Mutating a minibinder against an Allomuricauda lipocalin-like protein

The target is a lipocalin-like domain-containing protein from Allomuricauda.

Target sequence: MKKISWALALLIMVTFAACSSDDGPASQNRNMKYELTGNYSGEITVIYSDEGGNQQIAETSSLPWSKSVTIDGDVPVVVLGVGNSVTNPGNEGETTVLKIYSGKRVVEESSVTAISDGYMNFSITYEFD

Starting binder sequence: QKKKYEDIPEYFQFYLDKNGNIVFQALGPGGLPEKFEKFTEEDFEEVLDEYIPKEDEKFREKMREMYKQNKEKYEERKKR

This is the structural model for those sequences.
Amino acid sequence: MKKISWALALLIMVTFAACSSDDGPASQNRNMKYELTGNYSGEITVIYSDEGGNQQIAETSSLPWSKSVTIDGDVPVVVLGVGNSVTNPGNEGETTVLKIYSGKRVVEESSVTAISDGYMNFSITYEFD
Amino acid sequence: QKKKYEDIPEYFQFYLDKNGNIVFQALGPGGLPEKFEKFTEEDFEEVLDEYIPKEDEKFREKMREMYKQNKEKYEERKKR
């Protein structure tokens, strides 16, 4: 009972983030960009919301990295996350800066500093109104 | 690097939900998010006990360190 199957992670995440009254201001720009900058030198596992609000995984060994996505109108929230690679981590003290853009405007920004052995794990979210 | 963590989800995430709770999420091939509405150190230890052998104390310590870093960062943002 405590060991729940993980096969439906993407669908569950969308359900938990839904907010049915998010009729926020018309013209919230859903042309989004996810951006990573900083000096982290390892391979980064990137997790981001796709057009339908499902989480996708990318890998990059090179900063800066970016991905532009037009988010469907019924998606209430987007996520941008990073984690270290198992086989090619960076170094302690290196940083990754996470930004989410709505159009040209930065709507979320934060950073993470890698700990011992280059481990890092962090994410940011943006909720549409 | 090694496959000793093959039973552990490939990726862990911490994020803030719409109510300001820190949520721990495990993602990866075959993984589903595990969400905690009120995120305490005891909740995190239960996750470690479920996925990481107790004898692998170095890896458990790294996970605790990442948890503390994330918790501090999210709590600072909540106070703004």

All structures and outcomes here are computed rather than measured, and real binding may differ.

The first step mutates the binder's lysine 68 to glutamate and glutamine 69 to histidine, which is predicted to weaken binding. Lys68 has no steady contact, but Gln69, in the second helix, hydrogen bonds to the backbone of target Thr113. The variant cannot be placed reliably on the target, and the starting design remains the parent sequence.

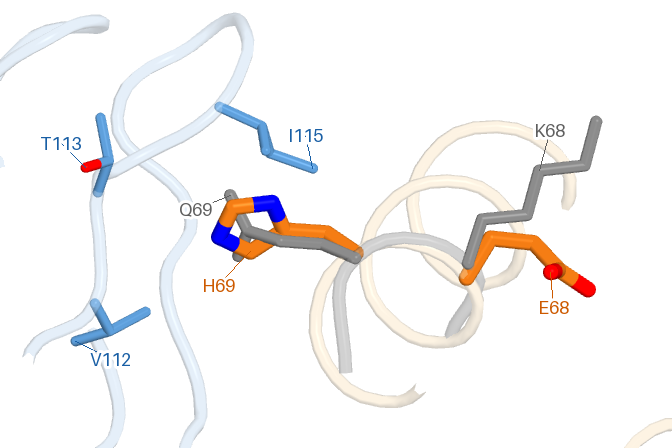
Glutamine 69 to histidine and lysine 68 to glutamate near target Val112, Thr113 and Ile115, with old side chains gray, new ones orange and target residues blue. Here and below, any dashes link polar atoms that lie close in one sampled model; only those that persist from model to model count as bonds in the text.

Next come lysine 3 to phenylalanine, tyrosine 15 to serine and proline 33 to isoleucine. Together they are predicted to improve binding. Binder positions 3 and 33 make no lasting contact before or after, while Ser15 grazes target Ser123 much as the tyrosine did. The binder shifts, but these contacts do not explain the gain. All three mutations enter the parent sequence.

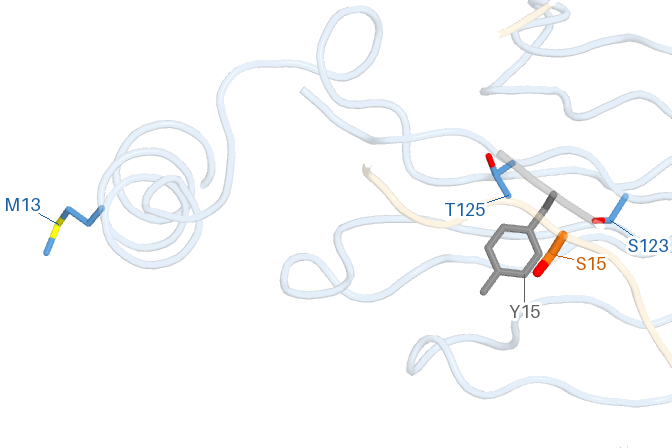
Tyrosine 15 to serine, with target Met13, Ser123 and Thr125.

Changing phenylalanine 12 to tryptophan, phenylalanine 59 to methionine and glutamate 65 to arginine is computed to be highly unfavorable. Each new residue keeps its predecessor's contact, and Arg65 adds a hydrogen bond to target Ser116. However, the binder moves, and its Gln13 loses hydrogen bonds to target Asn121 and Phe122, which may outweigh the contacts gained. The parent sequence stays.

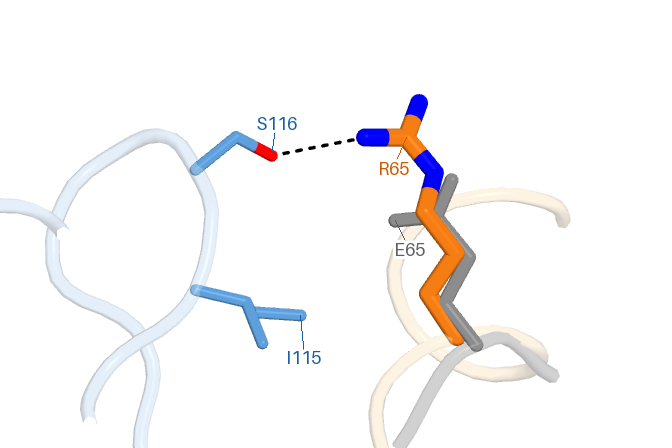
Glutamate 65 to arginine by target Ile115 and Ser116, with the old binder laid onto the new pose.

Lysine 62 to threonine, glutamine 69 to methionine and asparagine 70 to aspartate are predicted to impair binding severely, leaving no dependable pose. In the parent sequence, Lys62 lies against target Ile115 and Tyr119 and forms a salt bridge with Asp117. Threonine lacks that reach and charge, while the other mutations remove amides that hydrogen bond to the target backbone. The set is dropped.

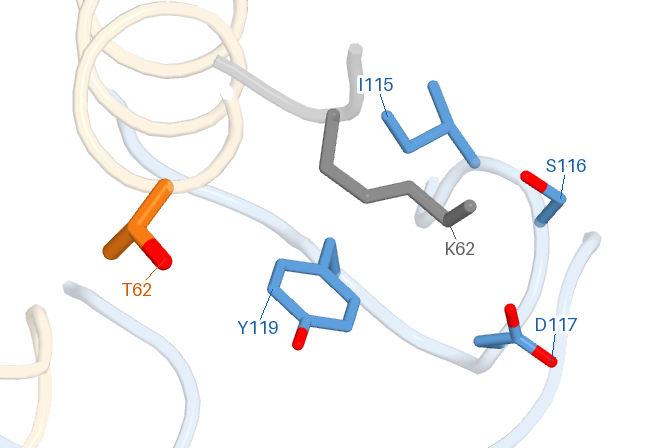
Lysine 62 to threonine overlaid on the earlier pose, with target Ile115, Ser116, Asp117 and Tyr119.

With phenylalanine 59 to tryptophan and methionine 66 to tryptophan, binding is predicted to diminish sharply. Both original residues rest on target Tyr119, and the flexible Met66 also fits against Ile115, Met120 and Asn121. Two rigid indole rings may be too bulky here, though no trustworthy pose emerges to show it. Neither is kept.

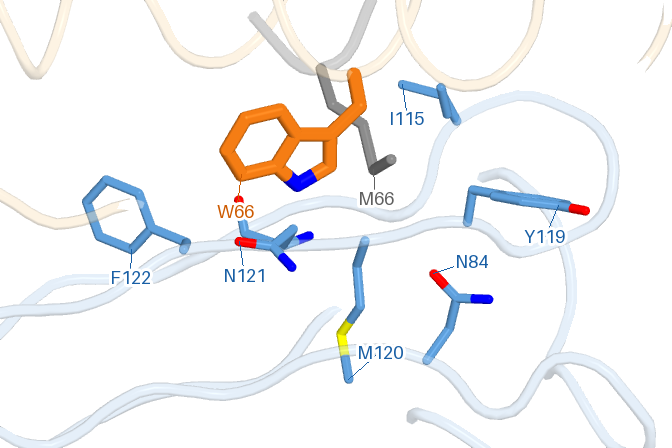
Methionine 66 to tryptophan overlaid on the earlier pose, with target Ile115, Tyr119, Met120 and Asn121.

In the binder's first strand, phenylalanine 14 to leucine and serine 15 to asparagine are computed to be very unfavorable. Phe14 makes backbone hydrogen bonds with target Asn121 and Ser123 and packs against Asn121, whereas Ser15 only brushes the target. The ring may help seat the strand, but the variant's position is too uncertain to tell. It is discarded.

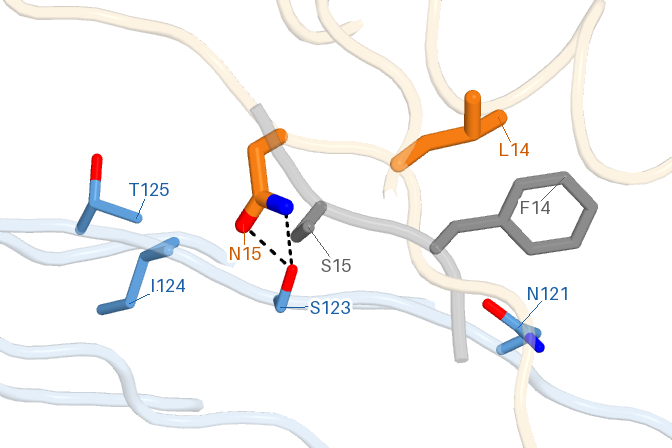
Phenylalanine 14 to leucine and serine 15 to asparagine, with target Asn121, Ser123, Ile124 and Thr125.

The following step combines glutamine 13 to glycine, tyrosine 74 to phenylalanine and arginine 77 to glutamine, and is predicted to weaken binding greatly. Gly13 gives up packing on target Ile47 and hydrogen bonds to Asn121 and Phe122. Phe74 still meets target Phe122 but loses the hydrogen bonding to Ser123, and Gln77 forfeits a salt bridge with target Glu108. Any of these losses could matter, and the parent sequence stands.

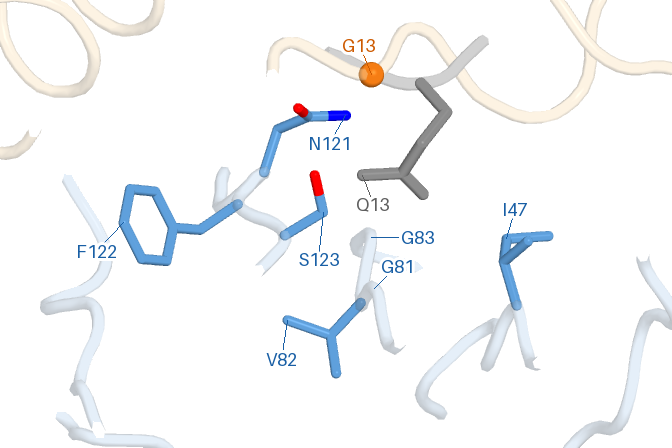
Glutamine 13 to glycine, with target Ile47, Asn121, Phe122 and Ser123.

A large drop in binding is predicted for phenylalanine 14 to tyrosine, lysine 62 to arginine and methionine 66 to alanine. No convincing pose is found. The first two are chemically conservative, but alanine removes most of a side chain that covers target Ile115 and Tyr119. Their effects cannot be separated, and all are set aside.

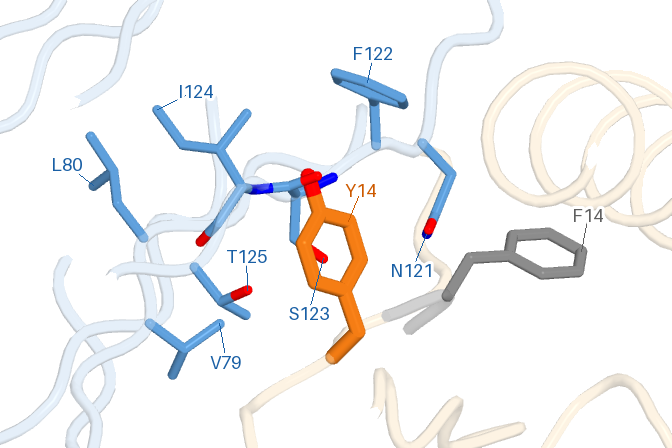
Phenylalanine 14 to tyrosine overlaid on the earlier pose, with target Val79 and Asn121 through Thr125.

Glutamine 25 to phenylalanine with arginine 77 to proline is computed to be unfavorable. The binder loses a faint touch on target Gln55 and the salt bridge to Glu108, and proline tends to disrupt helices. As the pose shifts, binder Gln13 and Phe14 also lose hydrogen bonds to target Asn121. The pair is not retained.

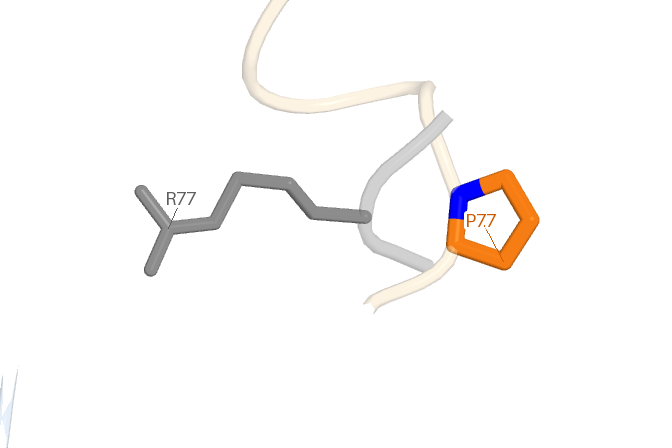
Arginine 77 to proline, with the old binder laid onto the new pose and no target residue near enough to draw.

Pairing glycine 30 to asparagine with glutamine 69 to histidine is predicted to impair binding markedly. Gly30 sits in a binder loop with no steady contact, while Gln69 bonds to the backbone of target Thr113. The variant has no reliable pose to explain the loss, and the parent sequence is unchanged.

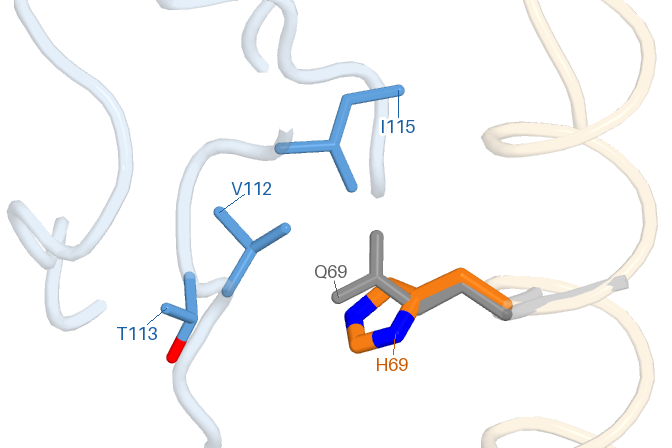
Glutamine 69 to histidine overlaid on the earlier pose, with target Val112, Thr113 and Ile115.

Lysine 18 to arginine, leucine 27 to tyrosine and tyrosine 74 to leucine are computed to be strongly unfavorable, with no credible placement. Lys18 and Leu27 only skim the target, but Tyr74 lies against target Phe122 and hydrogen bonds to Ser123. Leucine offers neither ring nor hydroxyl, which may contribute. None is carried forward.

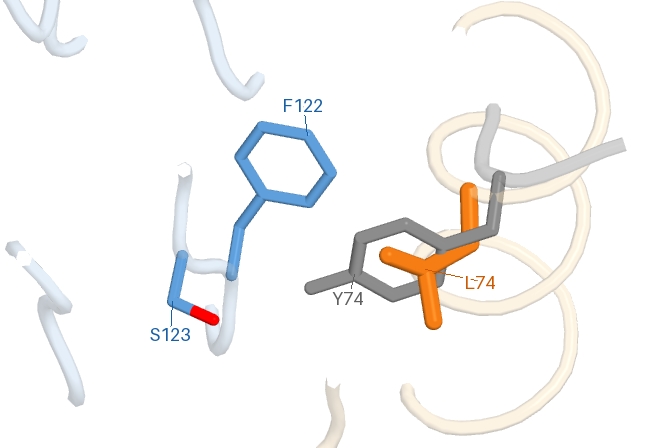
Tyrosine 74 to leucine overlaid on the earlier pose, with target Phe122 and Ser123.

Mutating leucine 16 to glutamate and phenylalanine 39 to valine is predicted to boost binding substantially. Leu16 hardly reaches target Thr125, whereas Glu16 hydrogen bonds to Ser110 and packs against Phe122, a site suited to a polar tip on a nonpolar stem. Binder position 39 has no stable contact either way. The pose shifts, bringing binder Tyr11 onto target Ile47 and Gln55 and letting binder Glu10 bond to Gln55. Either mutation could drive this, and both join the parent sequence.

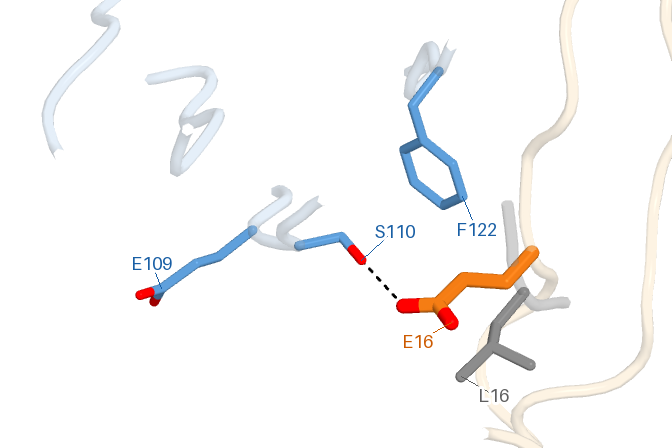
Leucine 16 to glutamate by target Glu109, Ser110 and Phe122, with the old binder laid onto the new pose.

Against this new parent sequence, glycine 30 to asparagine, leucine 32 to glutamate and lysine 68 to glutamate are predicted to diminish binding greatly. Asn30 loses glycine's light touch on target Gly53 through Gln55, and charged Glu32 abandons hydrophobic target Val77. Position 68 stays out of contact. The binder's Glu10 and Tyr11 also slip off target Gln55, and the variant is dropped.

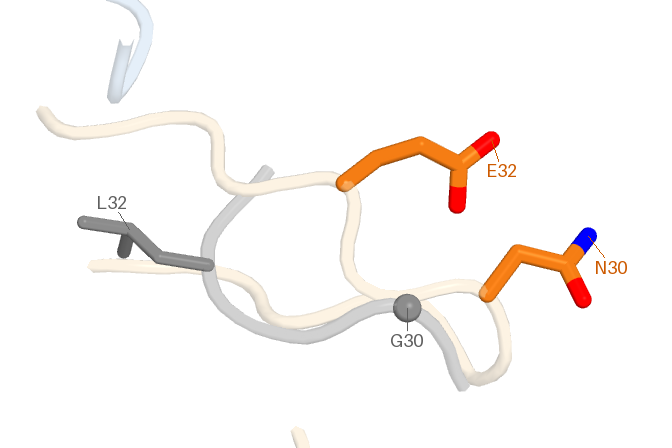
Glycine 30 to asparagine and leucine 32 to glutamate, with the old binder laid onto the new pose and no target residue within drawing range.

Binding is predicted to weaken considerably with glutamine 69 to histidine and tyrosine 74 to valine. His69 still touches target Ile115 but loses Thr113, and binder Glu16 loses its bond to target Ser110. Tyr74 no longer has a steady contact in the parent sequence, nor does Val74, so any effect there is probably indirect. Neither mutation stays.

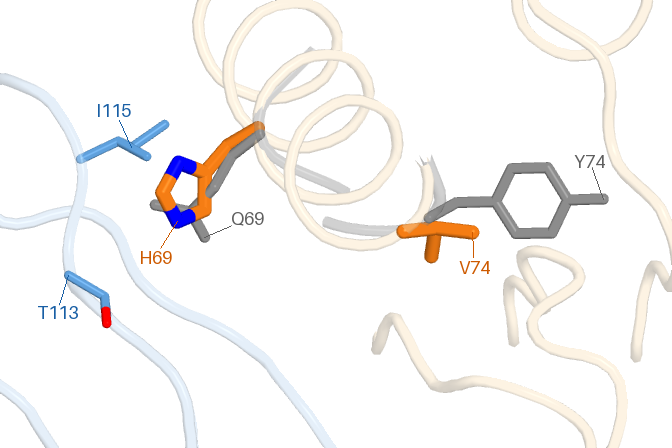
Glutamine 69 to histidine and tyrosine 74 to valine, with target Thr113 and Ile115 and the old binder laid onto the new pose.

Another step tries glycine 30 to asparagine, tyrosine 51 to leucine and lysine 73 to threonine, and is computed to be unfavorable. Lys73 reaches target Ser110 and the backbone of Ser111, whereas the shorter Thr73 bonds to Thr113. Binder position 51 makes no steady contact, and the loop at position 30 again loses touch with target Gln55, as do Glu10 and Tyr11. The parent sequence holds.

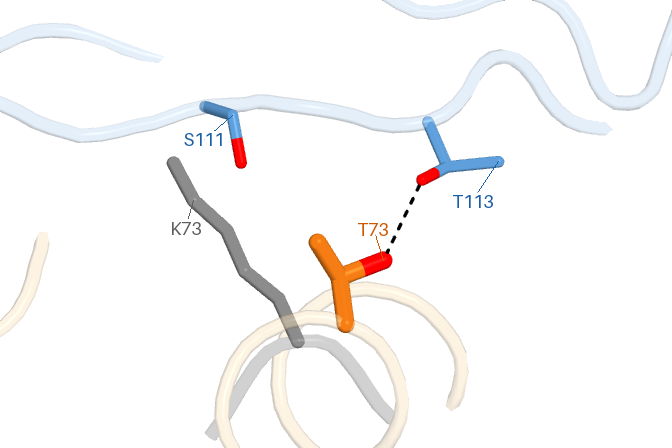
Lysine 73 to threonine by target Ser111 and Thr113, with the old binder laid onto the new pose.

Phenylalanine 14 to leucine, glutamate 16 to glutamine and lysine 73 to phenylalanine are predicted to impair binding heavily, and the pose becomes uncertain. They alter the ring that lies against target Phe122 and both side chains that bond to Ser110. Phenylalanine cannot replace lysine's hydrogen bonds, one plausible cause. All three are discarded.

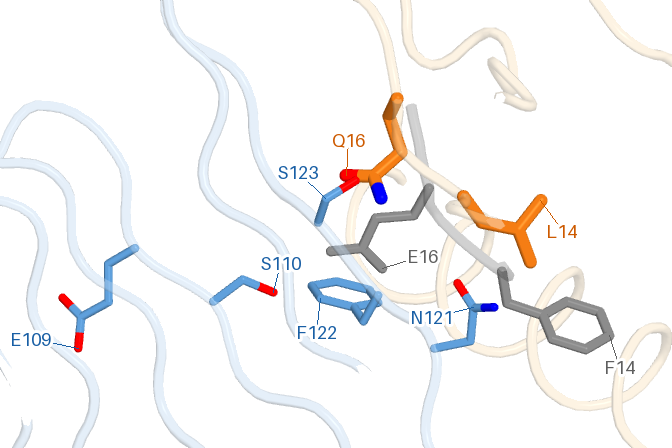
Phenylalanine 14 to leucine and glutamate 16 to glutamine, with target Ser110, Asn121, Phe122 and Ser123.

Combining glutamine 25 to serine with glutamine 69 to histidine is computed to be very unfavorable. Ser25, perhaps too short, loses the hydrogen bond to target Ser123, and His69 keeps Ile115 but not Thr113. Binder Leu27 also leaves target Ile47 as the pose shifts. The pair is not adopted.

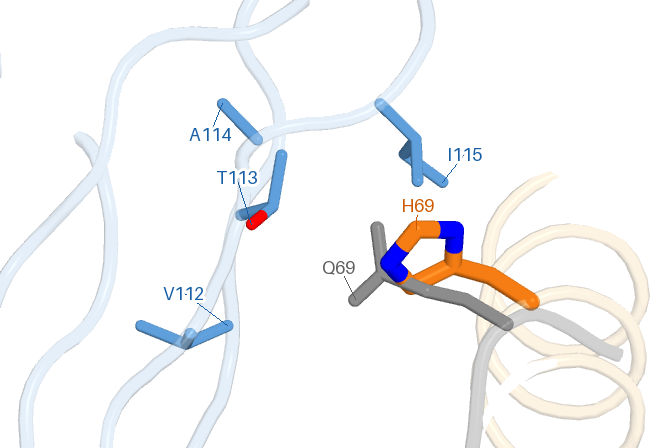
Glutamine 69 to histidine, with target Val112 through Ile115.

Glutamine 69 to histidine with lysine 73 to threonine is predicted to weaken binding sharply. Here His69 preserves glutamine's contacts with target Thr113 and Ile115, so a broken Thr113 bond cannot explain every histidine result. Thr73 has no steady contact, and binder Tyr11 slides off target Ile47 and Gln55. The parent sequence is retained.

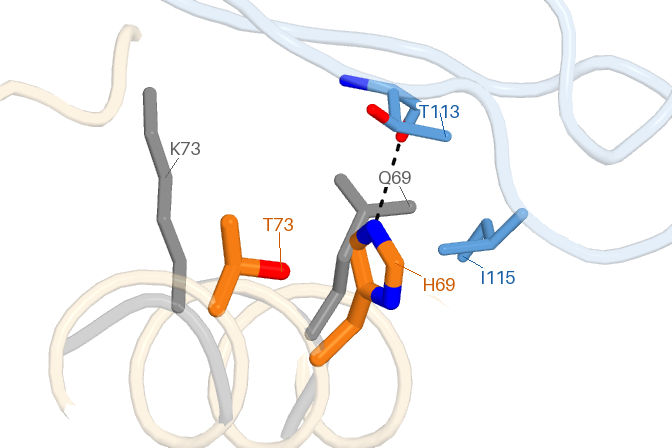
Glutamine 69 to histidine and lysine 73 to threonine, with target Thr113 and Ile115 and the old binder laid onto the new pose.

The best design overall carries lysine 3 to phenylalanine, tyrosine 15 to serine, leucine 16 to glutamate, proline 33 to isoleucine and phenylalanine 39 to valine. It is predicted to bind far better than the start, with a confidently modelled interface.

Final binder sequence: QKFKYEDIPEYFQFSEDKNGNIVFQALGPGGLIEKFEKVTEEDFEEVLDEYIPKEDEKFREKMREMYKQNKEKYEERKKR

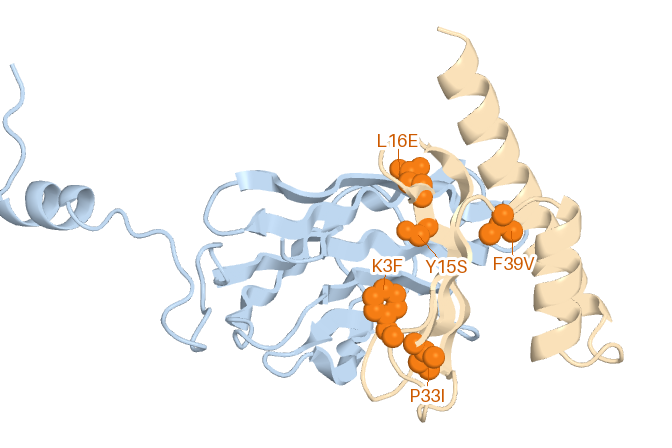
The final complex, with the target pale blue, the binder pale orange and side chains that differ from the start as orange spheres.

The predictions favor a binder strand paired with target Asn121 through Ser123, with Phe14 against target Phe122 and polar Gln13 and Glu16 reaching target Ser123 and Ser110. Binder Gln25 also bonds to Ser123. Aromatic Tyr11 and aliphatic Leu27 and Leu32 cover the target's hydrophobic Ile47, Ile57, Val77 and Val79, while binder Glu10 bonds to Gln55.

On the helix, they favor long, flexible side chains: positive Lys62 for target Asp117, nonpolar Met66 for Ile115 and Tyr119, and hydrogen-bonding Gln69 and Lys73 for Thr113, Ser110 and Ser111. They disfavor variants that replace Phe14, shorten these helix residues, put tryptophan at 66 or histidine at 69, or give Gly30 an asparagine side chain. Since every mutation came with others, these preferences remain inferences from combinations.